The target is a barstar (barnase inhibitor) domain-containing protein from Pseudomonadota.

Target sequence: MNRFSVDGKALGDWAKFHDYFAGEFGFPGYYGRNMDAWNDCMSDYCYEHGIVSLRIDDAGALKERNPEIFAALVECSAFINWRATKEGGDPLIVLSYWA

Starting minibinder sequence: SSMTKEEAVKELKKIIKEVEKEDIDEKTKELLIEMFEHLAKKIKGPIDPGRKERILRLAKKAIKFIEENLPPEAAQSLKDQISKIIEMVENQ

Predicted structure:
Amino acid sequence: MNRFSVDGKALGDWAKFHDYFAGEFGFPGYYGRNMDAWNDCMSDYCYEHGIVSLRIDDAGALKERNPEIFAALVECSAFINWRATKEGGDPLIVLSYWA
Amino acid sequence: SSMTKEEAVKELKKIIKEVEKEDIDEKTKELLIEMFEHLAKKIKGPIDPGRKERILRLAKKAIKFIEENLPPEAAQSLKDQISKIIEMVENQ
């Protein structure tokens, strides 16, 4: 299991959100910086490297500053897990937070 | 379909060499090559429905990049080659 943590305040706008994930997970140069691209690139990372555990520190601050980013992260993490498991595969990402 | 996975990967390598010869911005060239390298990597392994969808989305993105950045004749030639690969993937 590959363990990551990020300060929720560091994800507080879309530019920072995409910079973090593209940098930390080595997303390709053609990354489209939208959540459809995030779904595919994060899935590709997990299939290549194994299950990702991501802890969001101070997730309440993220939720307050940008509830759309918080919702997108939670929903898309669940979506790629559902997409991976619906035909018998393994989950890809464990998202942990307190908010 | 007459195209195999191995033939598709060889065709992608040909496309990469064609892109390398184009008189276009070097950064754009690097992005296109990266797309085709990743397409080849994804096609080599087993293609379940989820992987099929990701391959097809990347191929469509590459076509859009080609249309936006290459002269029309070069773009059409590459699009025709990519379309045959897409057809093979859709039949997996």
């Amino acid at each position: 299991m590959n363990r990551f943590s990020v300060d929720g305040k560091a994800l507080g706008d879309w530019a920072k959100f995409h910079d973090y994930f593209a940098g930390e997970f080595g997303f390709p140069g053609y990354y489209g910086r939208n959540m459809d691209a995030w779904n595919d690139c994060m899935s590709d990372y997990c299939y290549e490297h194994g299950i990702v555990s991501l802890r969001i520190d101070d997730a309440g601050a993220l939720k307050e500053r940008n509830p759309e980013i918080f919702a997108a992260l939670v929903e898309c993490s669940a979506f790629i897990n559902w997409r991976a498991t619906k035909e018998g595969g393994d989950p890809l990402i464990v998202l942990s937070y307190w908010a | 379909s007459s195209m195999t996975k191995e033939e598709a990967v060889k065709e992608l390598k040909k496309i990469i060499k064609e892109v390398e010869k184009e008189d276009i911005d070097e950064k754009t060239k690097e992005l296109l090559i990266e797309m085709f390298e990743h397409l080849a990597k994804k096609i080599k392994g087993p293609i379940d429905p989820g992987r099929k969808e990701r391959i097809l989305r990347l191929a469509k993105k590459a076509i859009k990049f080609i249309e936006e950045n290459l002269p029309p004749e070069a773009a059409q030639s590459l699009k025709d080659q990519i379309s045959k690969i897409i057809e093979m993937v859709e039949n997996q």

All structures and binding outcomes described here are computed predictions, not measurements.

The first variant, M35V+R57N, is predicted to be very harmful relative to the starting design, its parent. In the parent, binder Met35 on helix 2 rests against target Tyr30, while binder Arg57 on helix 3 forms a salt bridge with target Asp40, close to the target's positive Arg83. The variant cannot be placed reliably on the target. Shortening both side chains may cost a hydrophobic contact and a charge pair together.

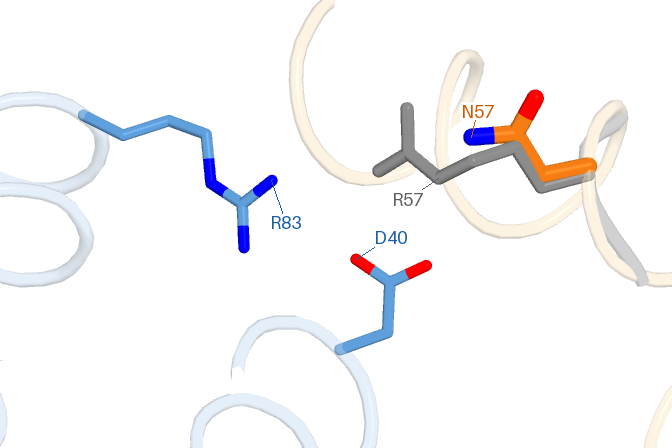
R57N overlaid on the parent's pose, with the old side chain in gray, the new one in orange, and target Asp40 and Arg83 in blue. These views use one predicted model apiece and draw its polar contacts as dashes; the description keeps to bonds found in a majority of the models.

L31K+R57K comes out behind in the prediction. Binder Lys31 still touches target Gly29, and binder Lys57 pairs with target Asp36 as well as Asp40. An extra salt bridge therefore does not guarantee a gain. The contacts give no clear reason for the decline, and the parent stays.

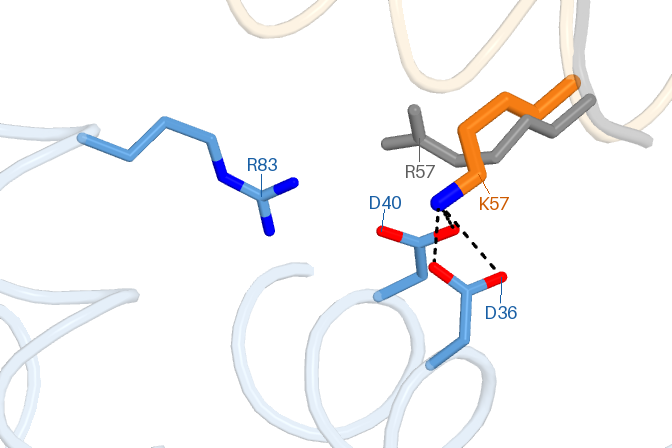
R57K beside target Asp36, Asp40 and Arg83.

K61L is predicted to strengthen binding and becomes the parent. Both lysine and leucine at this helix 3 position lie against target Tyr30, but leucine probably suits the aromatic ring better because it offers a nonpolar surface without a charge. Elsewhere, binder Glu53 gains a salt bridge with target Arg83, and binder Arg54 now lies near that same positive residue.

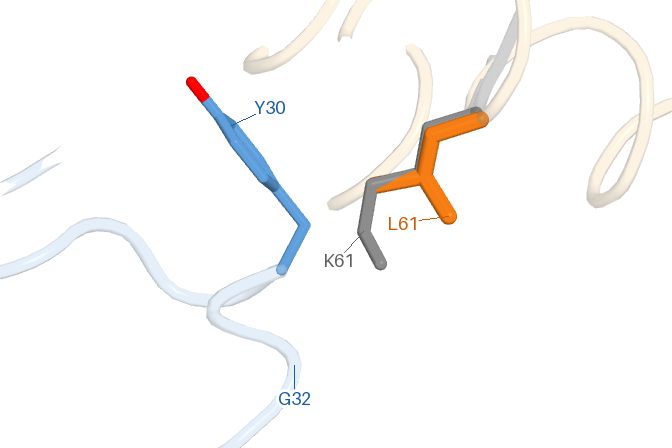
K61L with target Tyr30 and Gly32.

E34D+G50Q+R57S falls far behind the new parent in the prediction. Binder Glu34, on helix 2, had nestled against target Pro28 and Tyr30 and hydrogen-bonded to the Gly29 backbone. On helix 3, binder Gly50 had grazed target Arg83, and binder Arg57 had paired with target Asp40. No dependable binding arrangement remains, and this variant cannot separate the three effects.

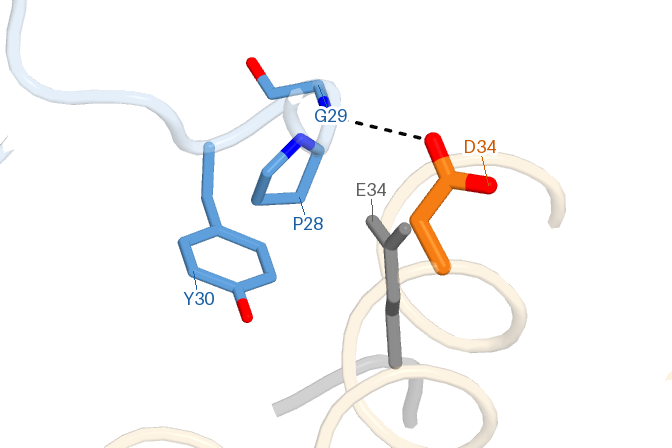
E34D near target Pro28, Gly29 and Tyr30.

E34S alone is predicted to weaken binding greatly. Serine only brushes target Tyr30, giving up glutamate's contact with Pro28 and its hydrogen bond to the Gly29 backbone. Although serine can form hydrogen bonds, it is probably too short to reach that part of the target loop.

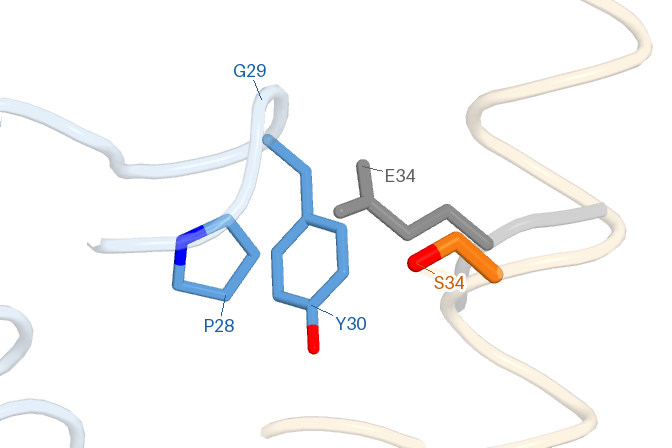
E34S with target Pro28, Gly29 and Tyr30.

T28A+H38D is predicted to be harmless, but brings no clear gain and is not kept. Binder position 28, on helix 2, makes no lasting contact as either threonine or alanine. Further along that helix, Asp38 loses histidine's contact with target Pro28 but still touches and hydrogen-bonds to target Tyr30, which may be why the change is tolerated.

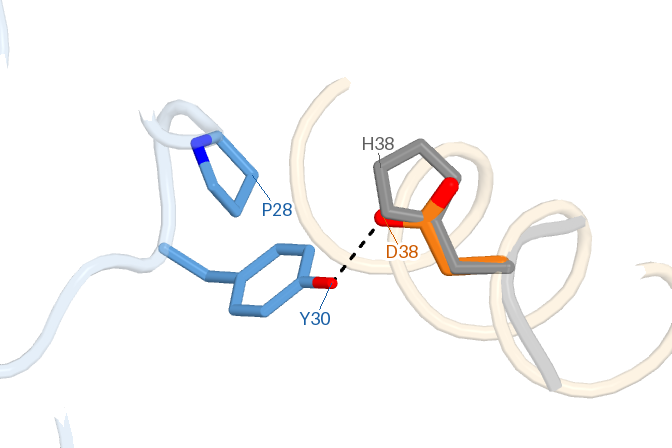
H38D beside target Pro28 and Tyr30.

L31S+M35Y is predicted to be very harmful. In the parent, binder Leu31 covers target Gly29 and binder Met35 meets target Tyr30, whereas the variant finds no convincing fit. Serine removes nonpolar surface, and a rigid tyrosine ring may crowd a space that flexible methionine fills comfortably. Either or both could be responsible.

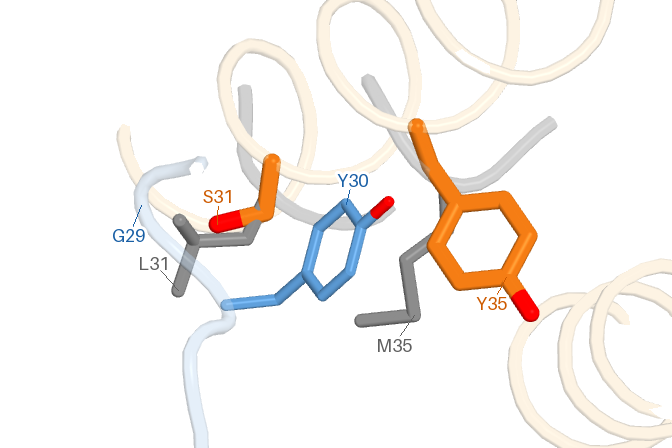
L31S+M35Y with target Gly29 and Tyr30.

E34D by itself comes out far behind in the prediction. Aspartate keeps the charge of binder Glu34 but is one methylene shorter, and the modelled complex becomes unreliable. Together with E34S, this suggests that the position needs reach, both to lie along target Pro28 and Tyr30 and to bring a hydrogen-bond acceptor to the Gly29 backbone.

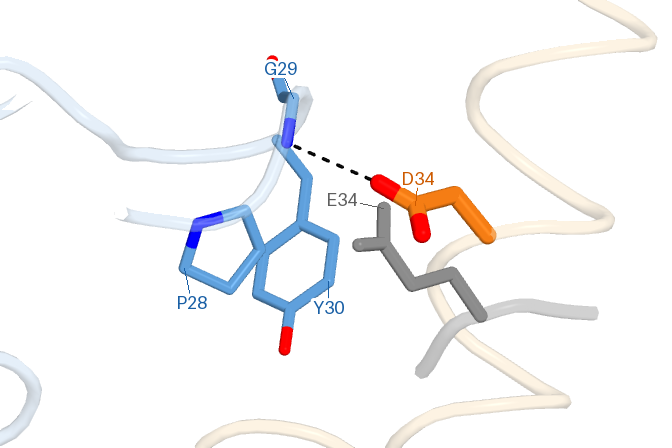
E34D and the target loop residues Pro28, Gly29 and Tyr30.

H38D+G50S is predicted to be helpful, and both substitutions join K61L in the parent. Binder Asp38 again preserves the hydrogen bond to target Tyr30. Binder Ser50 now sits against target Arg83, which glycine hardly reached, and binder Arg54 is no longer close to that like charge. Since H38D made little difference alongside T28A, Ser50 is a plausible source of the gain, though it is not tested alone.

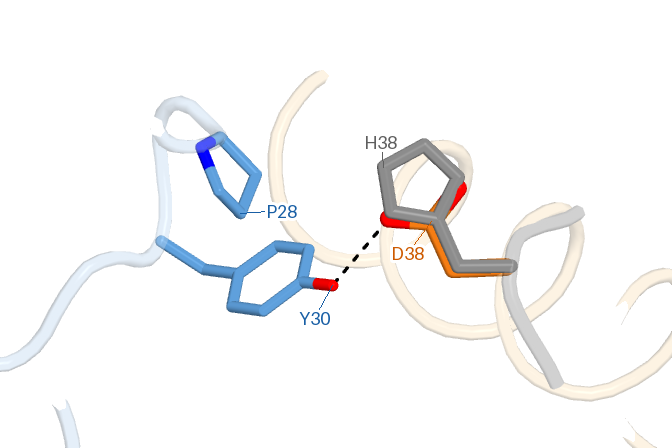
H38D with target Pro28 and Tyr30.

E53D+R57Y is predicted to weaken binding sharply. The shorter binder Asp53 loses the salt bridge to target Arg83, while binder Tyr57 touches target Asp36 and Asp40 without a charge to complement them. Binder Ser50 trades its contact with target Arg83 for a hydrogen bond to Tyr47, and binder Arg54 leaves target Ser43. The missing charge pairs along helix 3 are a likely explanation.

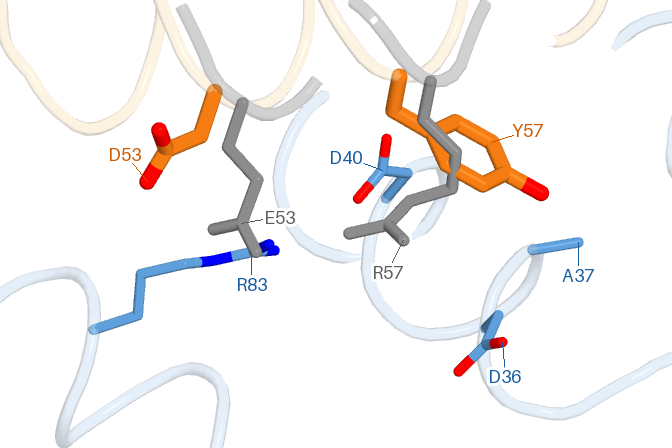
E53D+R57Y with target Asp36, Ala37, Asp40 and Arg83.

With R57K+L58F, the prediction is again far behind the parent. Binder Lys57 bridges to target Asp36 and Asp40, and binder Phe58 meets target Tyr30 as leucine did. However, binder Glu53 loses its salt bridge to target Arg83, and binder Arg54 slips off target Asp40 and nears Arg83. New contacts from binder Ser50 and Arg51 do not compensate. The bulkier phenylalanine may shift helix 3, though the lysine could also contribute.

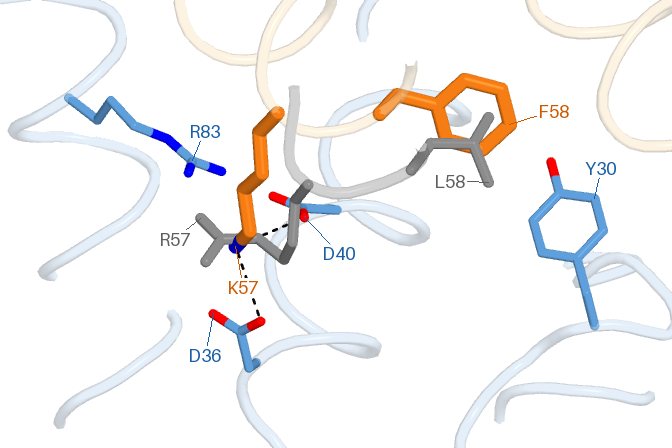
R57K+L58F with target Tyr30, Asp36, Asp40 and Arg83.

K21A comes out about level in the prediction and is not carried forward. This binder position lies on helix 1, where neither side chain consistently reaches the target, which probably explains the indifference.

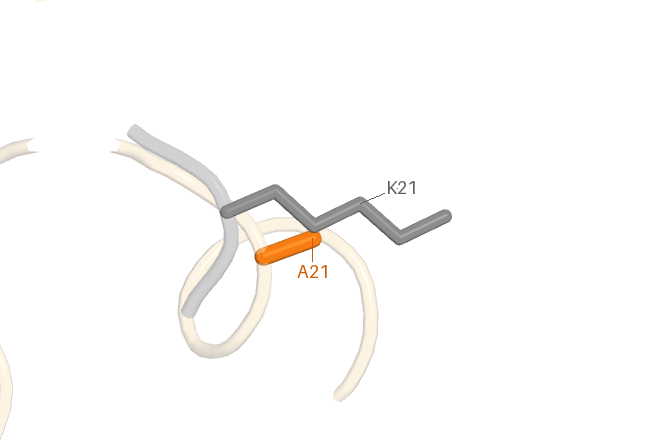
K21A, with no target residue near enough to draw.

L31N+E34R+R54M is predicted to be harmful. Binder Asn31 touches target Tyr30 as well as Gly29, and binder Arg34 stays against target Pro28 and Tyr30 but lacks the backbone hydrogen bond. On helix 3, binder Met54 gives up the salt bridge to target Asp44 and exchanges contact with Tyr47 for Arg83, while binder Arg51 picks up target Tyr47. Long side chains seem to preserve packing here without making up for the lost polar interactions.

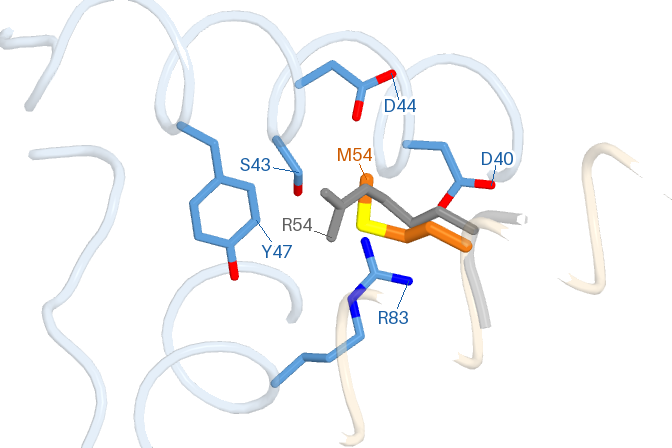
R54M among target Asp40, Ser43, Asp44, Tyr47 and Arg83.

K42V+R54F is predicted to weaken binding severely. In the parent, binder Lys42 and Arg54 converge on target Asp44 from helices 2 and 3, each forming a salt bridge. With both made hydrophobic, no trustworthy placement emerges, plausibly because that acidic residue has lost its positive partners.

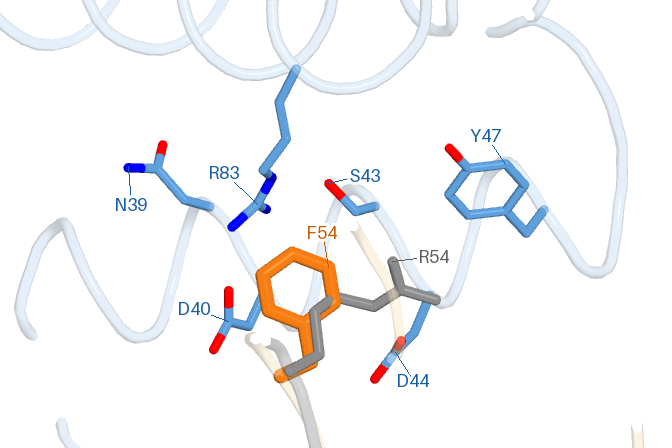
R54F overlaid on the parent's pose, with target Asn39, Asp40, Ser43, Asp44, Tyr47 and Arg83.

E34V+M35L+E53D comes out far behind in the prediction. Binder Val34 and Leu35 still meet target Tyr30, but valine cannot supply the side-chain hydrogen bond to target Gly29, and binder Asp53 no longer reaches target Arg83. Binder Ser50 and Arg54 also lose packing, and binder Asp38 ends up near the like charge of target Asp44. The interface appears to loosen along both helices.

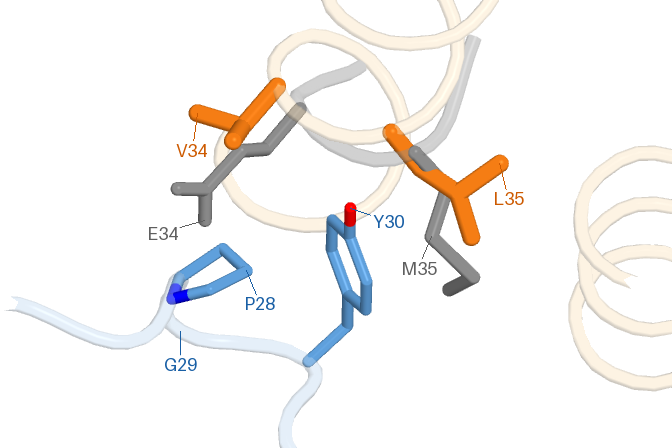
E34V+M35L beside target Pro28, Gly29 and Tyr30.

I66V is predicted to be harmless, leaving the parent unchanged. Neither residue at this binder helix 3 position holds a contact with the target, and the fold presumably tolerates the loss of one methyl group.

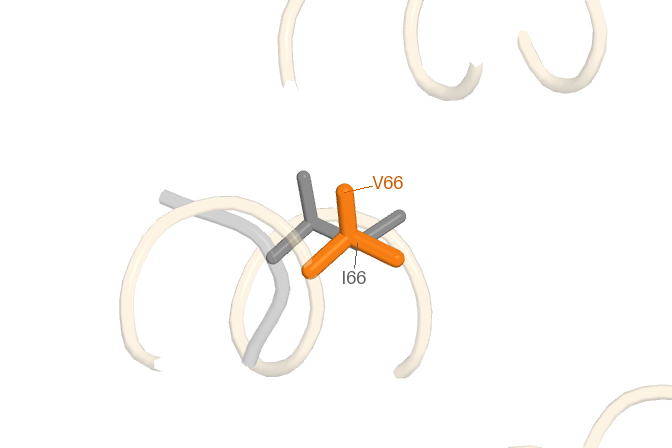
I66V, with no target residue within drawing range.

D48L+L70F+K84L comes out ahead in the prediction and is kept. In a binder loop, Leu48 now rests against target Glu87, with which aspartate made no lasting contact. Binder Ser50 gains a backbone hydrogen bond to that glutamate, although binder Arg54 is again near target Arg83. Removing a negative charge may let the loop approach Glu87. Binder Phe70, in another loop, and Leu84, on helix 4, do not engage the target but could act through the fold, so the credit cannot be assigned to one substitution.

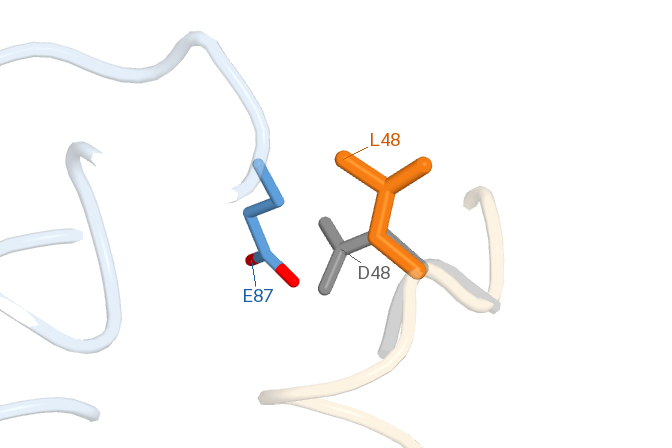
D48L beside target Glu87.

The best design overall carries H38D+D48L+G50S+K61L+L70F+K84L and comes out far ahead of the start, with a confidently predicted interface.

Final sequence: SSMTKEEAVKELKKIIKEVEKEDIDEKTKELLIEMFEDLAKKIKGPILPSRKERILRLAKLAIKFIEENFPPEAAQSLKDQISLIIEMVENQ

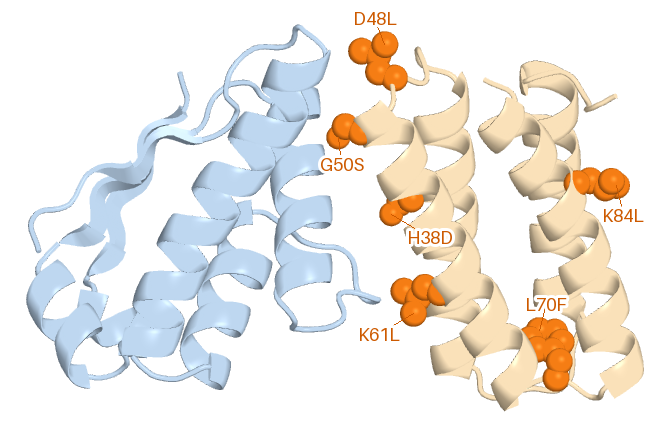
The final complex, with the target in pale blue, the binder in pale orange and side chains that differ from the start as orange spheres.

The predictions favor a binder that surrounds the target's Pro28, Gly29 and Tyr30 loop with medium-sized nonpolar side chains, here Leu31, Met35, Leu58 and Leu61, alongside well-placed hydrogen-bonding groups. Binder Glu34 is the clearest requirement, apparently because it reaches the target's Gly29 backbone, while either histidine or aspartate at binder position 38 can hydrogen-bond to target Tyr30.

Along the target's helices, they favor complementary charges: binder Lys41 for target Glu48, binder Lys42 and Arg54 for target Asp44, binder Arg57 for target Asp40, and binder Glu53 for target Arg83. Binder Ser50 and Leu48 extend the interface over target Arg83 and Glu87. These preferences rest on modelled contacts and combined substitutions, so they are less certain individually.

Above all, the predictions argue against shortening binder Glu34, even with its charge intact. More tentatively, they disfavor shortening binder Glu53, replacing Arg57 even with lysine, removing the positive charges that face target Asp44, and putting aromatic rings at binder positions 35 or 58.